The target is the SAM domain of human sphingomyelin synthase-related protein 1. The site is a mostly helical surface where charged side chains lie beside a small hydrophobic patch.

Target sequence: WTTKHVAVWLKDEGFFEYVDILCNKHRLDGITLLTLTEYDLRSPPLEIKVLGDIKRLMLSVRKLQKI

The starting binder is an antibody Fv: VH: QVQLVQSGAEVKKPGASVKVSCKAFGYEFDFFYIHWVRQAPGQGLEWVGWIRIFYDEIRYAQKFQGRVTMTRDTSISTAYMELSRLRSDDTAVYYCARDRYSGYSSALDYWGQGTMVTVSS VL: DIQMTQSPSSVSASVGDRVTIACQASQSISSNLNWYQQRPGKAPQLLIYKASTLQSGVPSRFSGSGSGTDFTLTINSLQPEDFATYYCQQNKNRLVTFGGGTKLEIK

In silico complex, binder last:
């Protein structure tokens, strides 16, 4: 997956507000998305502060990992 | 400032084809679906189908299978619907509409102005 | 295919009235129902999505309720601009069906 594939996936999963920081600024692609952890999301440089969003996003990522 | 602008009215004879365009402004075209919905004079809304722009994935209403083709050109942010083997009962206003689709919730939040297609002998 | 039945097909009402429009699905669609307003000569406009969520810019006199098969659109204190045709629309499994419409006319 390219960064744009990840961006479209984020929108479809309900995380459109995170497309800019994750895809445009920090260039997450398919490989880096699959290795993403909760620590990565809440720590510099991302520093996502909304715990519910962190948890729901990681649930969506874990679904991709099981496929 | 989201806007969908459709091509102009068409008059066609039975058996012909029509291709309607829908140009998108003010948003990231690739992220969204475009639906086509028609409305015969004095009648209700009828869904024709959708195209998922990023994947070029398409779903047609069963009534239109075999007669409709939906395409898009992402370089000019434009969606198209072509309807073939036109009949007089295809006379309708044809709308394109954006699907907000996010978090598995779908709704047609912005609509084009409509394109009147008249099929007459 | 999921059929959508709207009732009534038309209703006459006065400015200030409360109006309720019903929509029934032939099978459960959970909350996958939207409401649209169409003024004469205009494209439809989204009013309510996910059965009860107001679209941005829609006045609070509009409300939606229901889940499963039975849904309602309520307009409290009708205004002159509310005289239009209203459509429900289901989108379960990314398939779309519209109700037949309800024409709201001034009495």
């Amino acid at each position: 997956w390219t960064t744009k594939h990840v961006a479209v996936w984020l929108k479809d999963e309900g995380f459109f507000e995170y497309v800019d920081i994750l895809c445009n600024k920090h260039r997450l692609d398919g490989i880096t998305l699959l290795t993403l952890t909760e620590y990565d999301l809440r720590s510099p440089p991302l520093e996502i502060k909304v715990l519910g969003d962190i948890k729901r996003l990681m649930l969506s990522v874990r679904k991709l990992q099981k496929i | 400032q989201v806007q969908l602008v459709q091509s102009g009215a068409e008059v066609k004879k039975p058996g012909a084809s029509v291709k309607v365009s829908c140009k998108a402004f003010g948003y990231e075209f690739d992220f969204f679906y475009i639906h086509w919905v028609r409305q015969a004079p004095g009648q209700g809304l009828e869904w024709v189908g959708w195209i998922r722009i990023f994947y070029d994935e398409i779903r047609y209403a069963q009534k239109f299978q075999g007669r409709v083709t939906m395409t898009r050109d992402t370089s000019i942010s434009t969606a198209y619907m072509e309807l073939s083997r036109l009949r007089s009962d295809d006379t309708a206003v044809y709308y394109c509409a954006r699907d907000r689709y996010s978090g598995y919730s779908s709704a047609l939040d912005y609509w084009g102005q409509g394109t009147m297609v008249t099929v007459s002998s | 295919d999921i059929q959508m039945t709207q009732s009534p097909s038309s209703v006459s009402a006065s400015v200030g009235d409360r109006v309720t429009i019903a929509c029934q699905a032939s099978q459960s669609i959970s909350s996958n129902l939207n409401w649209y307003q169409q003024r004469p000569g205009k494209a439809p406009q989204l009013l309510i999505y996910k059965a009860s969520t107001l679209q941005s810019g829609v006045p609070s006199r509009f409300s939606g309720s229901g889940s499963g098969t039975d849904f309602t659109l309520t307009i409290n204190s009708l205004q002159p601009e509310d005289f239009a045709t209203y459509y429900c629309q289901q989108n379960k499994n990314r398939l779309v069906t519209f109700g037949g419409g309800t024409k709201l006319e001034i009495k």

Residues are numbered sequentially along each chain, and the binder's are marked heavy or light. Every structure here, and every gain, loss or tie, is a computed estimate rather than a measurement.

At the start, in CDR-H1, heavy D30 pairs with target K4, heavy F31 covers the patch around target A7, V8 and F16, and heavy F32 rests against target K11. In CDR-H2, heavy R52 forms a salt bridge with target D12, and heavy F54 lies across target K4, H5 and V8. CDR-H3 runs along target K11, D12 and E13.

What happens when CDR-H3 takes on a lysine, with heavy G103K? The design ranks slightly better and becomes the running best. The lysine keeps glycine's backbone hydrogen bond to target D12 and adds packing and a salt bridge with target E13. However, it sits near the like charge of target K63, and neighboring loop residues lose hydrogen bonds to target K11 and E13, which may be why the gain is small.

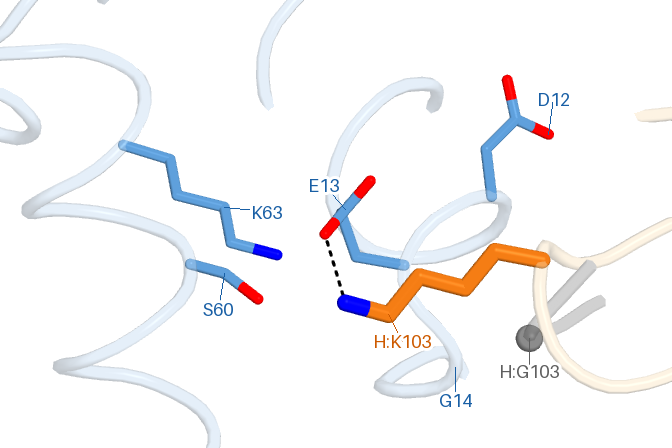
Heavy G103K, with the old side chain in gray, the new one in orange, and target D12, E13, G14, S60 and K63 in blue. Here and below, any dashes link polar atoms that lie close in one sampled model; the text goes by what most predictions agree on, which may be fewer bonds.

How does an acid fare in place of a CDR-H2 ring, with heavy F54D? It ranks far worse. Phenylalanine lies against target K4, H5 and V8, whereas the aspartate variant cannot be placed reliably, so its contacts are unknown. A short, charged group is probably a poor substitute for a broad nonpolar face.

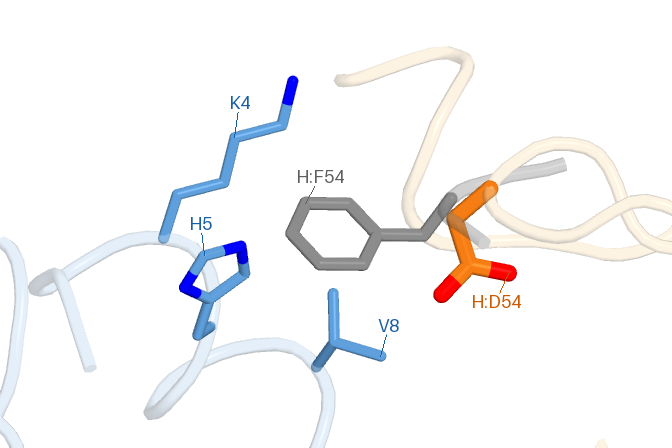
Heavy F54D beside target K4, H5 and V8.

What does shortening an acid in CDR-H1 do, as in heavy E28D? The change is predicted to improve binding, and it joins heavy G103K in the running best. Glutamate only grazes target K4, but aspartate forms a salt bridge with it, and heavy F31 also gains contact with that lysine. Since the charge is unchanged, the benefit likely comes from where the shorter side chain holds it.

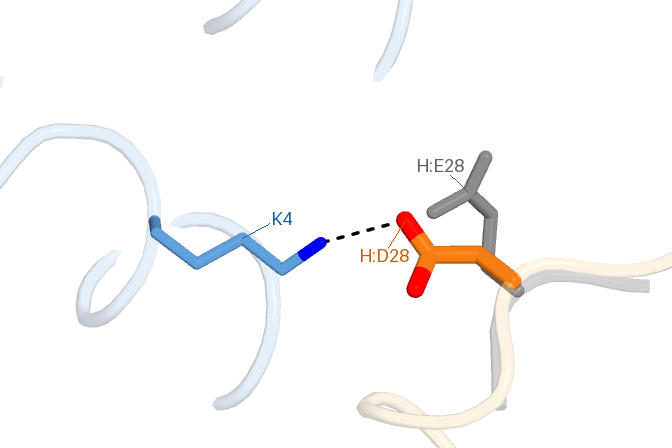
Heavy E28D beside target K4.

And if heavy F32Q swaps a ring in the same loop for an amide? This round ranks worse. Phenylalanine rests against target K11 and F16, both of which glutamine hardly reaches, and heavy D30 loses its packing against target K4. Lysine has a long hydrocarbon stem beneath its charge, so a ring plausibly suits target K11 as well as the aromatic F16.

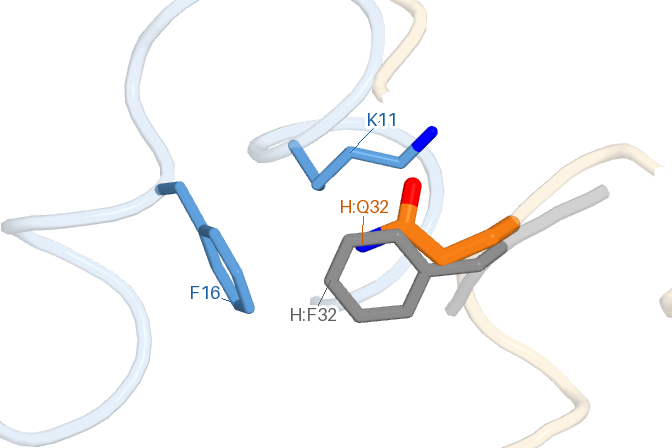
Heavy F32Q with target K11 and F16.

What comes of removing a CDR-H1 charge through heavy D30Q? The design ranks about the same, and the running best keeps its aspartate. Glutamine still leans on target K4, although the salt bridge is gone. Heavy D28 also pairs with that lysine, which may make a second acid dispensable.

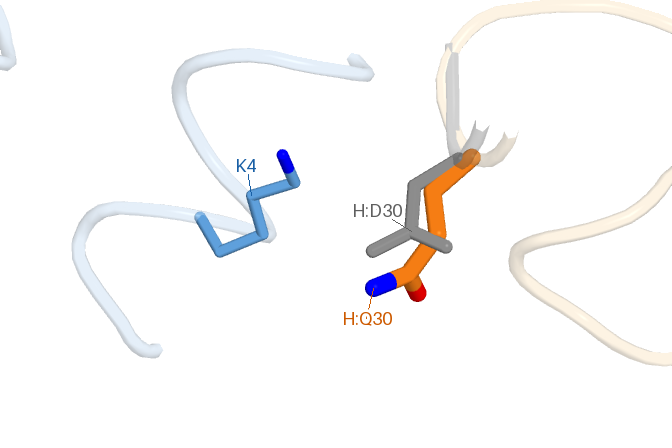
Heavy D30Q next to target K4.

How does a smaller, more polar ring compare in CDR-H2, with heavy F54H? It is predicted to impair binding. Histidine keeps the contacts with target K4 and V8 but loses the one with target H5. The likely reading is that it covers this stretch of helix less fully than phenylalanine does.

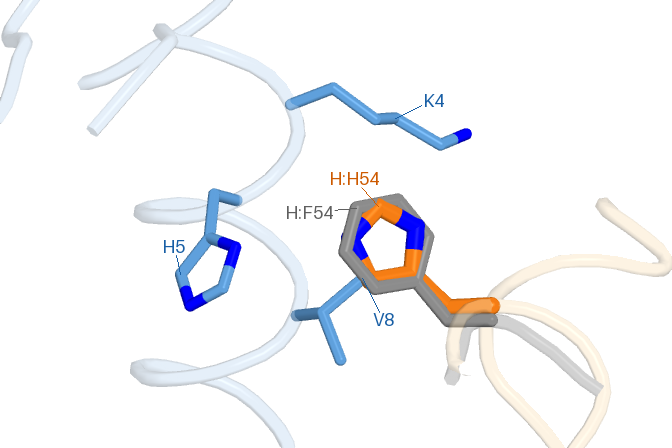
Heavy F54H with target K4, H5 and V8.

What if that ring gains a hydroxyl instead, through heavy F54Y? The ranking is essentially unchanged, and phenylalanine stays. Tyrosine preserves the packing against target K4, H5 and V8 and adds a hydrogen bond to the backbone of H5. The six-membered ring seems to be what counts, while the extra bond may only replace one made with water.

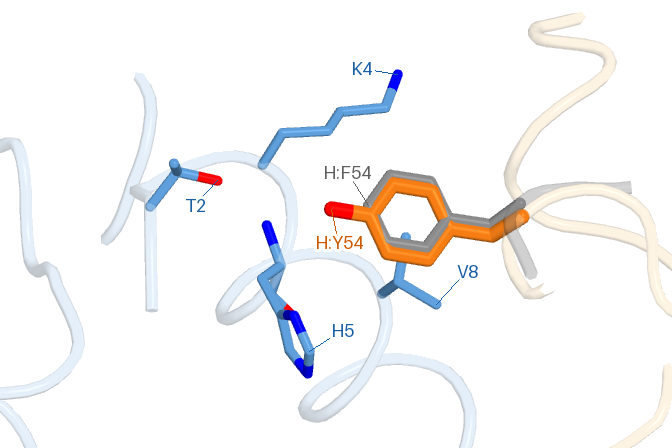
Heavy F54Y among target T2, K4, H5 and V8.

Does the kind of positive group in CDR-H3 matter, as in heavy K103R? The two rank about level, so lysine remains. Arginine keeps the backbone bond to target D12 and the packing and salt bridge with target E13, and it is still near target K63. Its added hydrogen bond to target S60 brings no clear benefit, suggesting that the shared features do the work.

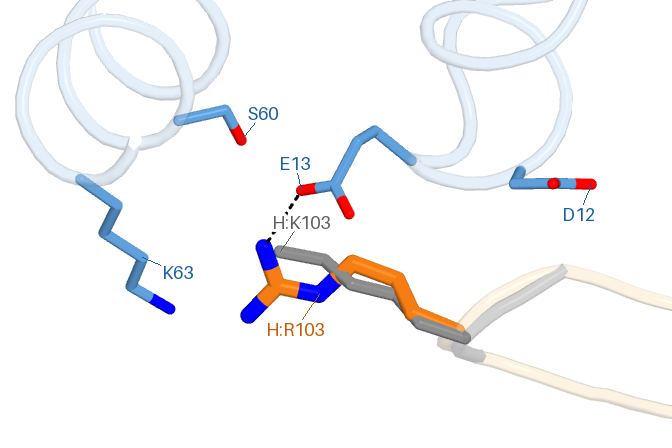
Heavy K103R with target D12, E13, S60 and K63.

What about a ring earlier in CDR-H3, with heavy D99Y? The variant ranks worse. Aspartate only brushes target K11, and tyrosine makes no lasting contact with the target, so the contacts do not explain the drop. An effect on the loop's own shape is one possibility.

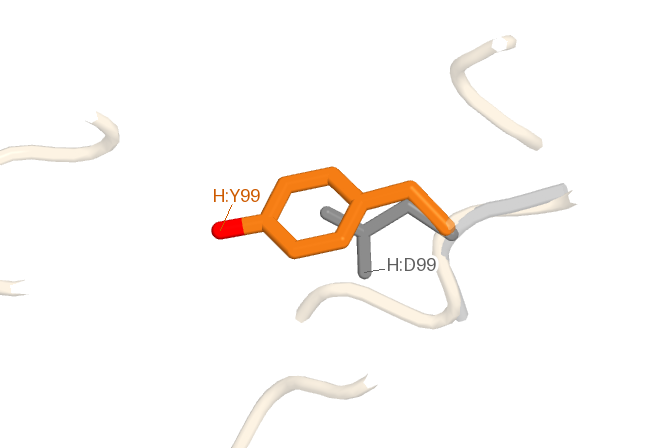
Heavy D99Y, with no target residue close enough to be drawn.

How does an acid do beside target K11, with heavy F32E? It is predicted to impair binding severely. Glutamate forms a salt bridge with target K11 but gives up the ring's packing against K11 and F16, and heavy Y101 loses contact with target D12. Together with the glutamine result, this suggests that nonpolar coverage is worth more here than a charge pair.

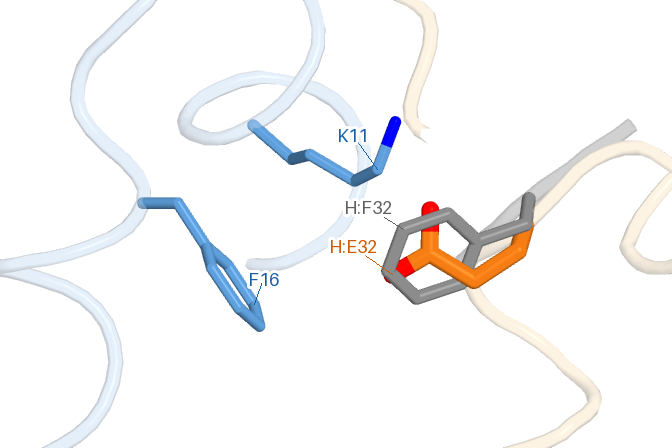
Heavy F32E beside target K11 and F16.

What does light Q55E, in CDR-L2, do to the design? It leaves the ranking about where it was and is not carried forward. Neither glutamine nor glutamate engages the target consistently, so the new charge presumably has little to act on.

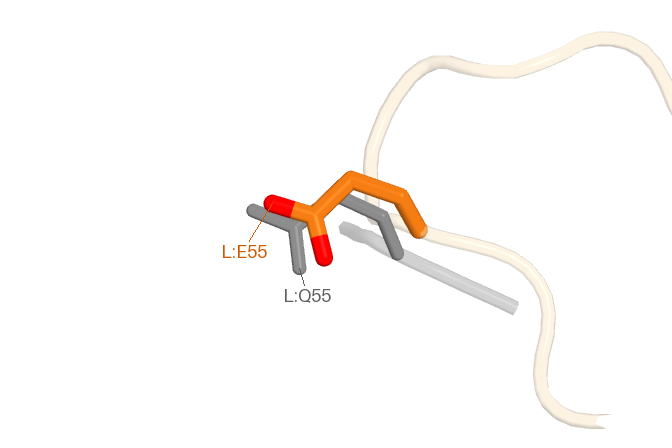
Light Q55E, with no target residue near enough to appear.

Back in CDR-H1, what follows from heavy F31E? The design ranks far worse. Phenylalanine reaches target K4, A7, V8, K11, F16 and V19. Glutamate retains the backbone hydrogen bond to target K11, but its packing shrinks to target A7 and V8, and nearby binder contacts shift. Drawing a charge out of water onto a hydrophobic patch is probably costly.

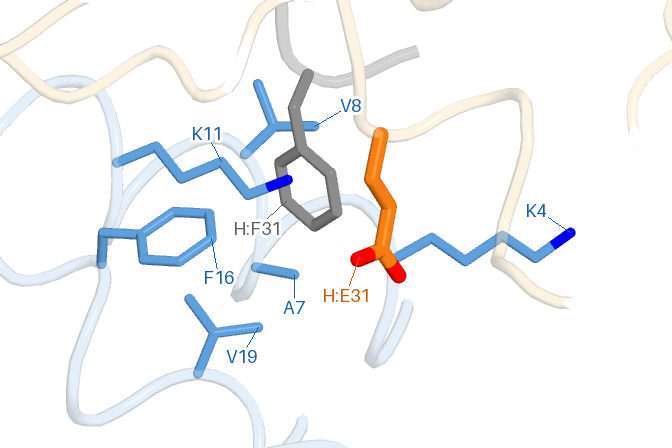
Heavy F31E among target K4, A7, V8, K11, F16 and V19.

Is an aliphatic side chain any different from a ring in CDR-H3, with heavy Y104I? Predicted binding hardly moves, and tyrosine is retained. Tyrosine sits against the target's loop residue G14, while isoleucine only skims target E13 and G14. That packing appears to contribute little.

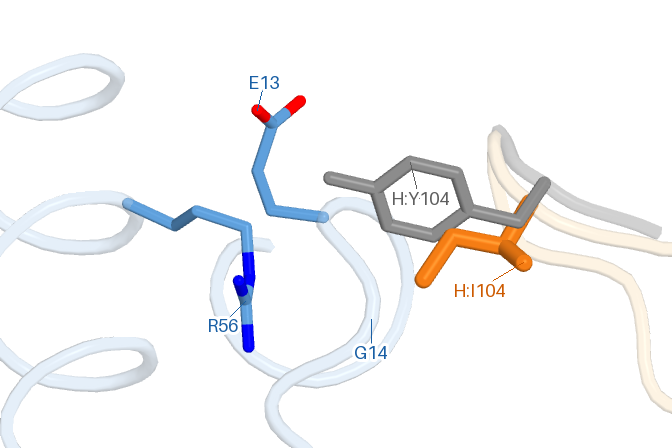
Heavy Y104I with target E13, G14 and R56.

What happens when a compact, branched hydrophobe faces the patch, with heavy F31V? It ranks about even with the running best, which stays as it is. Valine touches only target V8 and K11, much less than phenylalanine covers, and heavy D30 loses its salt bridge, while heavy R100 gains a backbone hydrogen bond to target K11. The ring's wide reach seems not to be essential.

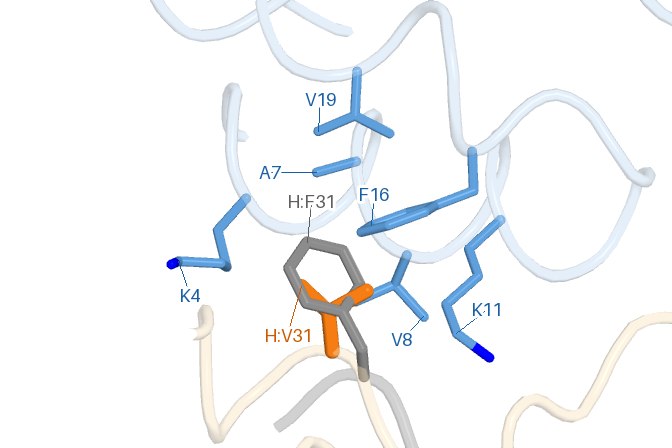
Heavy F31V facing target K4, A7, V8, K11, F16 and V19.

How does a large aromatic fare in place of a CDR-H1 acid, with heavy D28W? It ranks far worse. The change removes the aspartate that pairs with target K4, and the modelled complex is too uncertain to show where tryptophan goes. Lost charge, added bulk or both could be responsible.

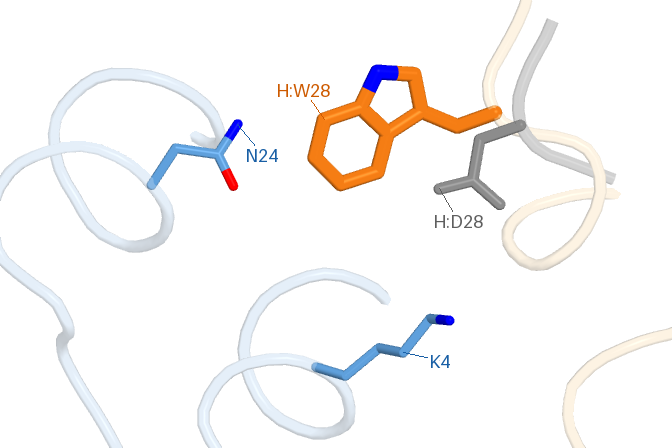
Heavy D28W with target K4 and N24.

And leucine at the patch, with heavy F31L? This change is predicted to improve binding and enters the running best. Leucine nestles against target A7, V8 and F16, without phenylalanine's contacts to target K4, K11 and V19. Breadth of contact therefore cannot explain the gain. Leucine may fit the center of the patch more comfortably than a rigid ring, while reaching target A7 and F16, which valine misses.

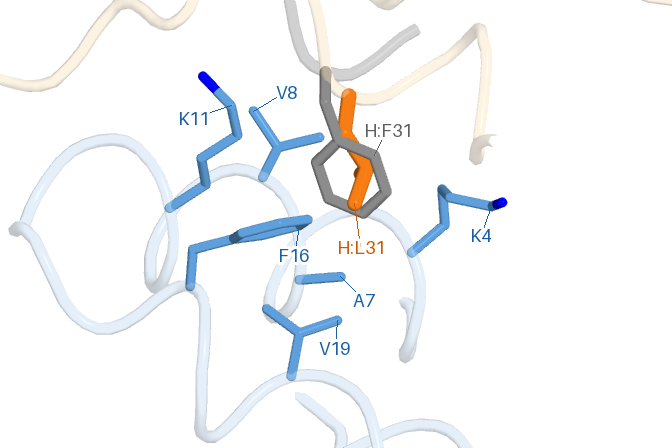
Heavy F31L among target K4, A7, V8, K11, F16 and V19.

What if that side chain is trimmed to a methyl group, with heavy L31A? The result ranks far worse than the leucine design. In place of packing against target A7, V8 and F16, alanine makes only glancing contact with target V8 and K11, and heavy D28 loses its salt bridge to target K4. It is probably too small to cover the patch and steady the loop.

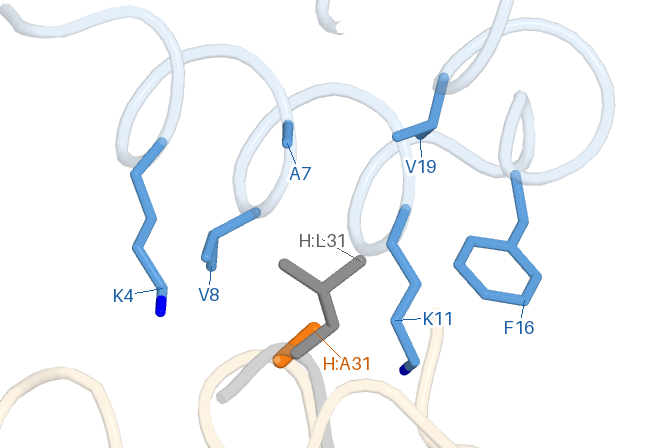
Heavy L31A facing target K4, A7, V8, K11, F16 and V19.

The best design overall carries heavy E28D/F31L/G103K. It ranks far better than the start, and its interface is predicted with moderate confidence.

Its sequence: VH: QVQLVQSGAEVKKPGASVKVSCKAFGYDFDLFYIHWVRQAPGQGLEWVGWIRIFYDEIRYAQKFQGRVTMTRDTSISTAYMELSRLRSDDTAVYYCARDRYSKYSSALDYWGQGTMVTVSS VL: DIQMTQSPSSVSASVGDRVTIACQASQSISSNLNWYQQRPGKAPQLLIYKASTLQSGVPSRFSGSGSGTDFTLTINSLQPEDFATYYCQQNKNRLVTFGGGTKLEIK

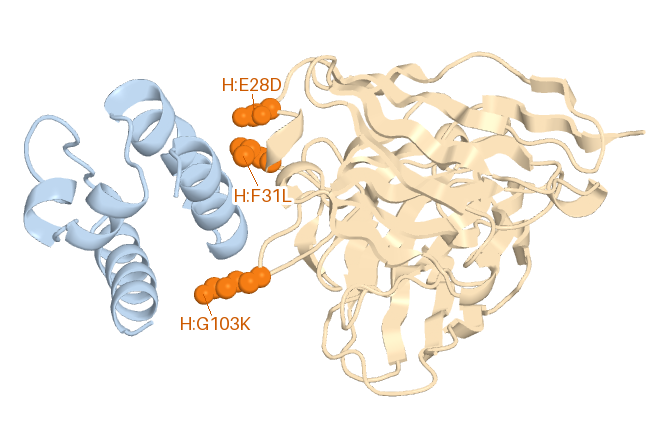
The whole final complex, with the target in pale blue, the binder in pale orange, and the side chains of heavy E28D/F31L/G103K as orange spheres.

So what does this target want from a binder? The predictions favor a nonpolar center supplied by the heavy chain. At heavy 31, leucine does best against target A7, V8 and F16, with phenylalanine and valine behind it. Heavy 32 favors phenylalanine against target K11 and F16, and heavy 54 favors phenylalanine or tyrosine across target K4, H5 and V8.

Around that center, they favor complementary charges: aspartate at heavy 28 for target K4 and, more modestly, lysine or arginine at heavy 103 for target E13. Heavy R52 pairs with target D12 and heavy Y101 makes a backbone hydrogen bond to target K11, though no round tests either. Heavy 30, heavy 104 and light 55 tolerate the changes tried.

The predictions argue against acids at heavy 31, 32 or 54, even where a salt bridge forms. They also disfavor alanine at heavy 31, smaller polar substitutes at heavy 32 or 54, and bulky aromatics in place of the aspartates at heavy 28 and 99.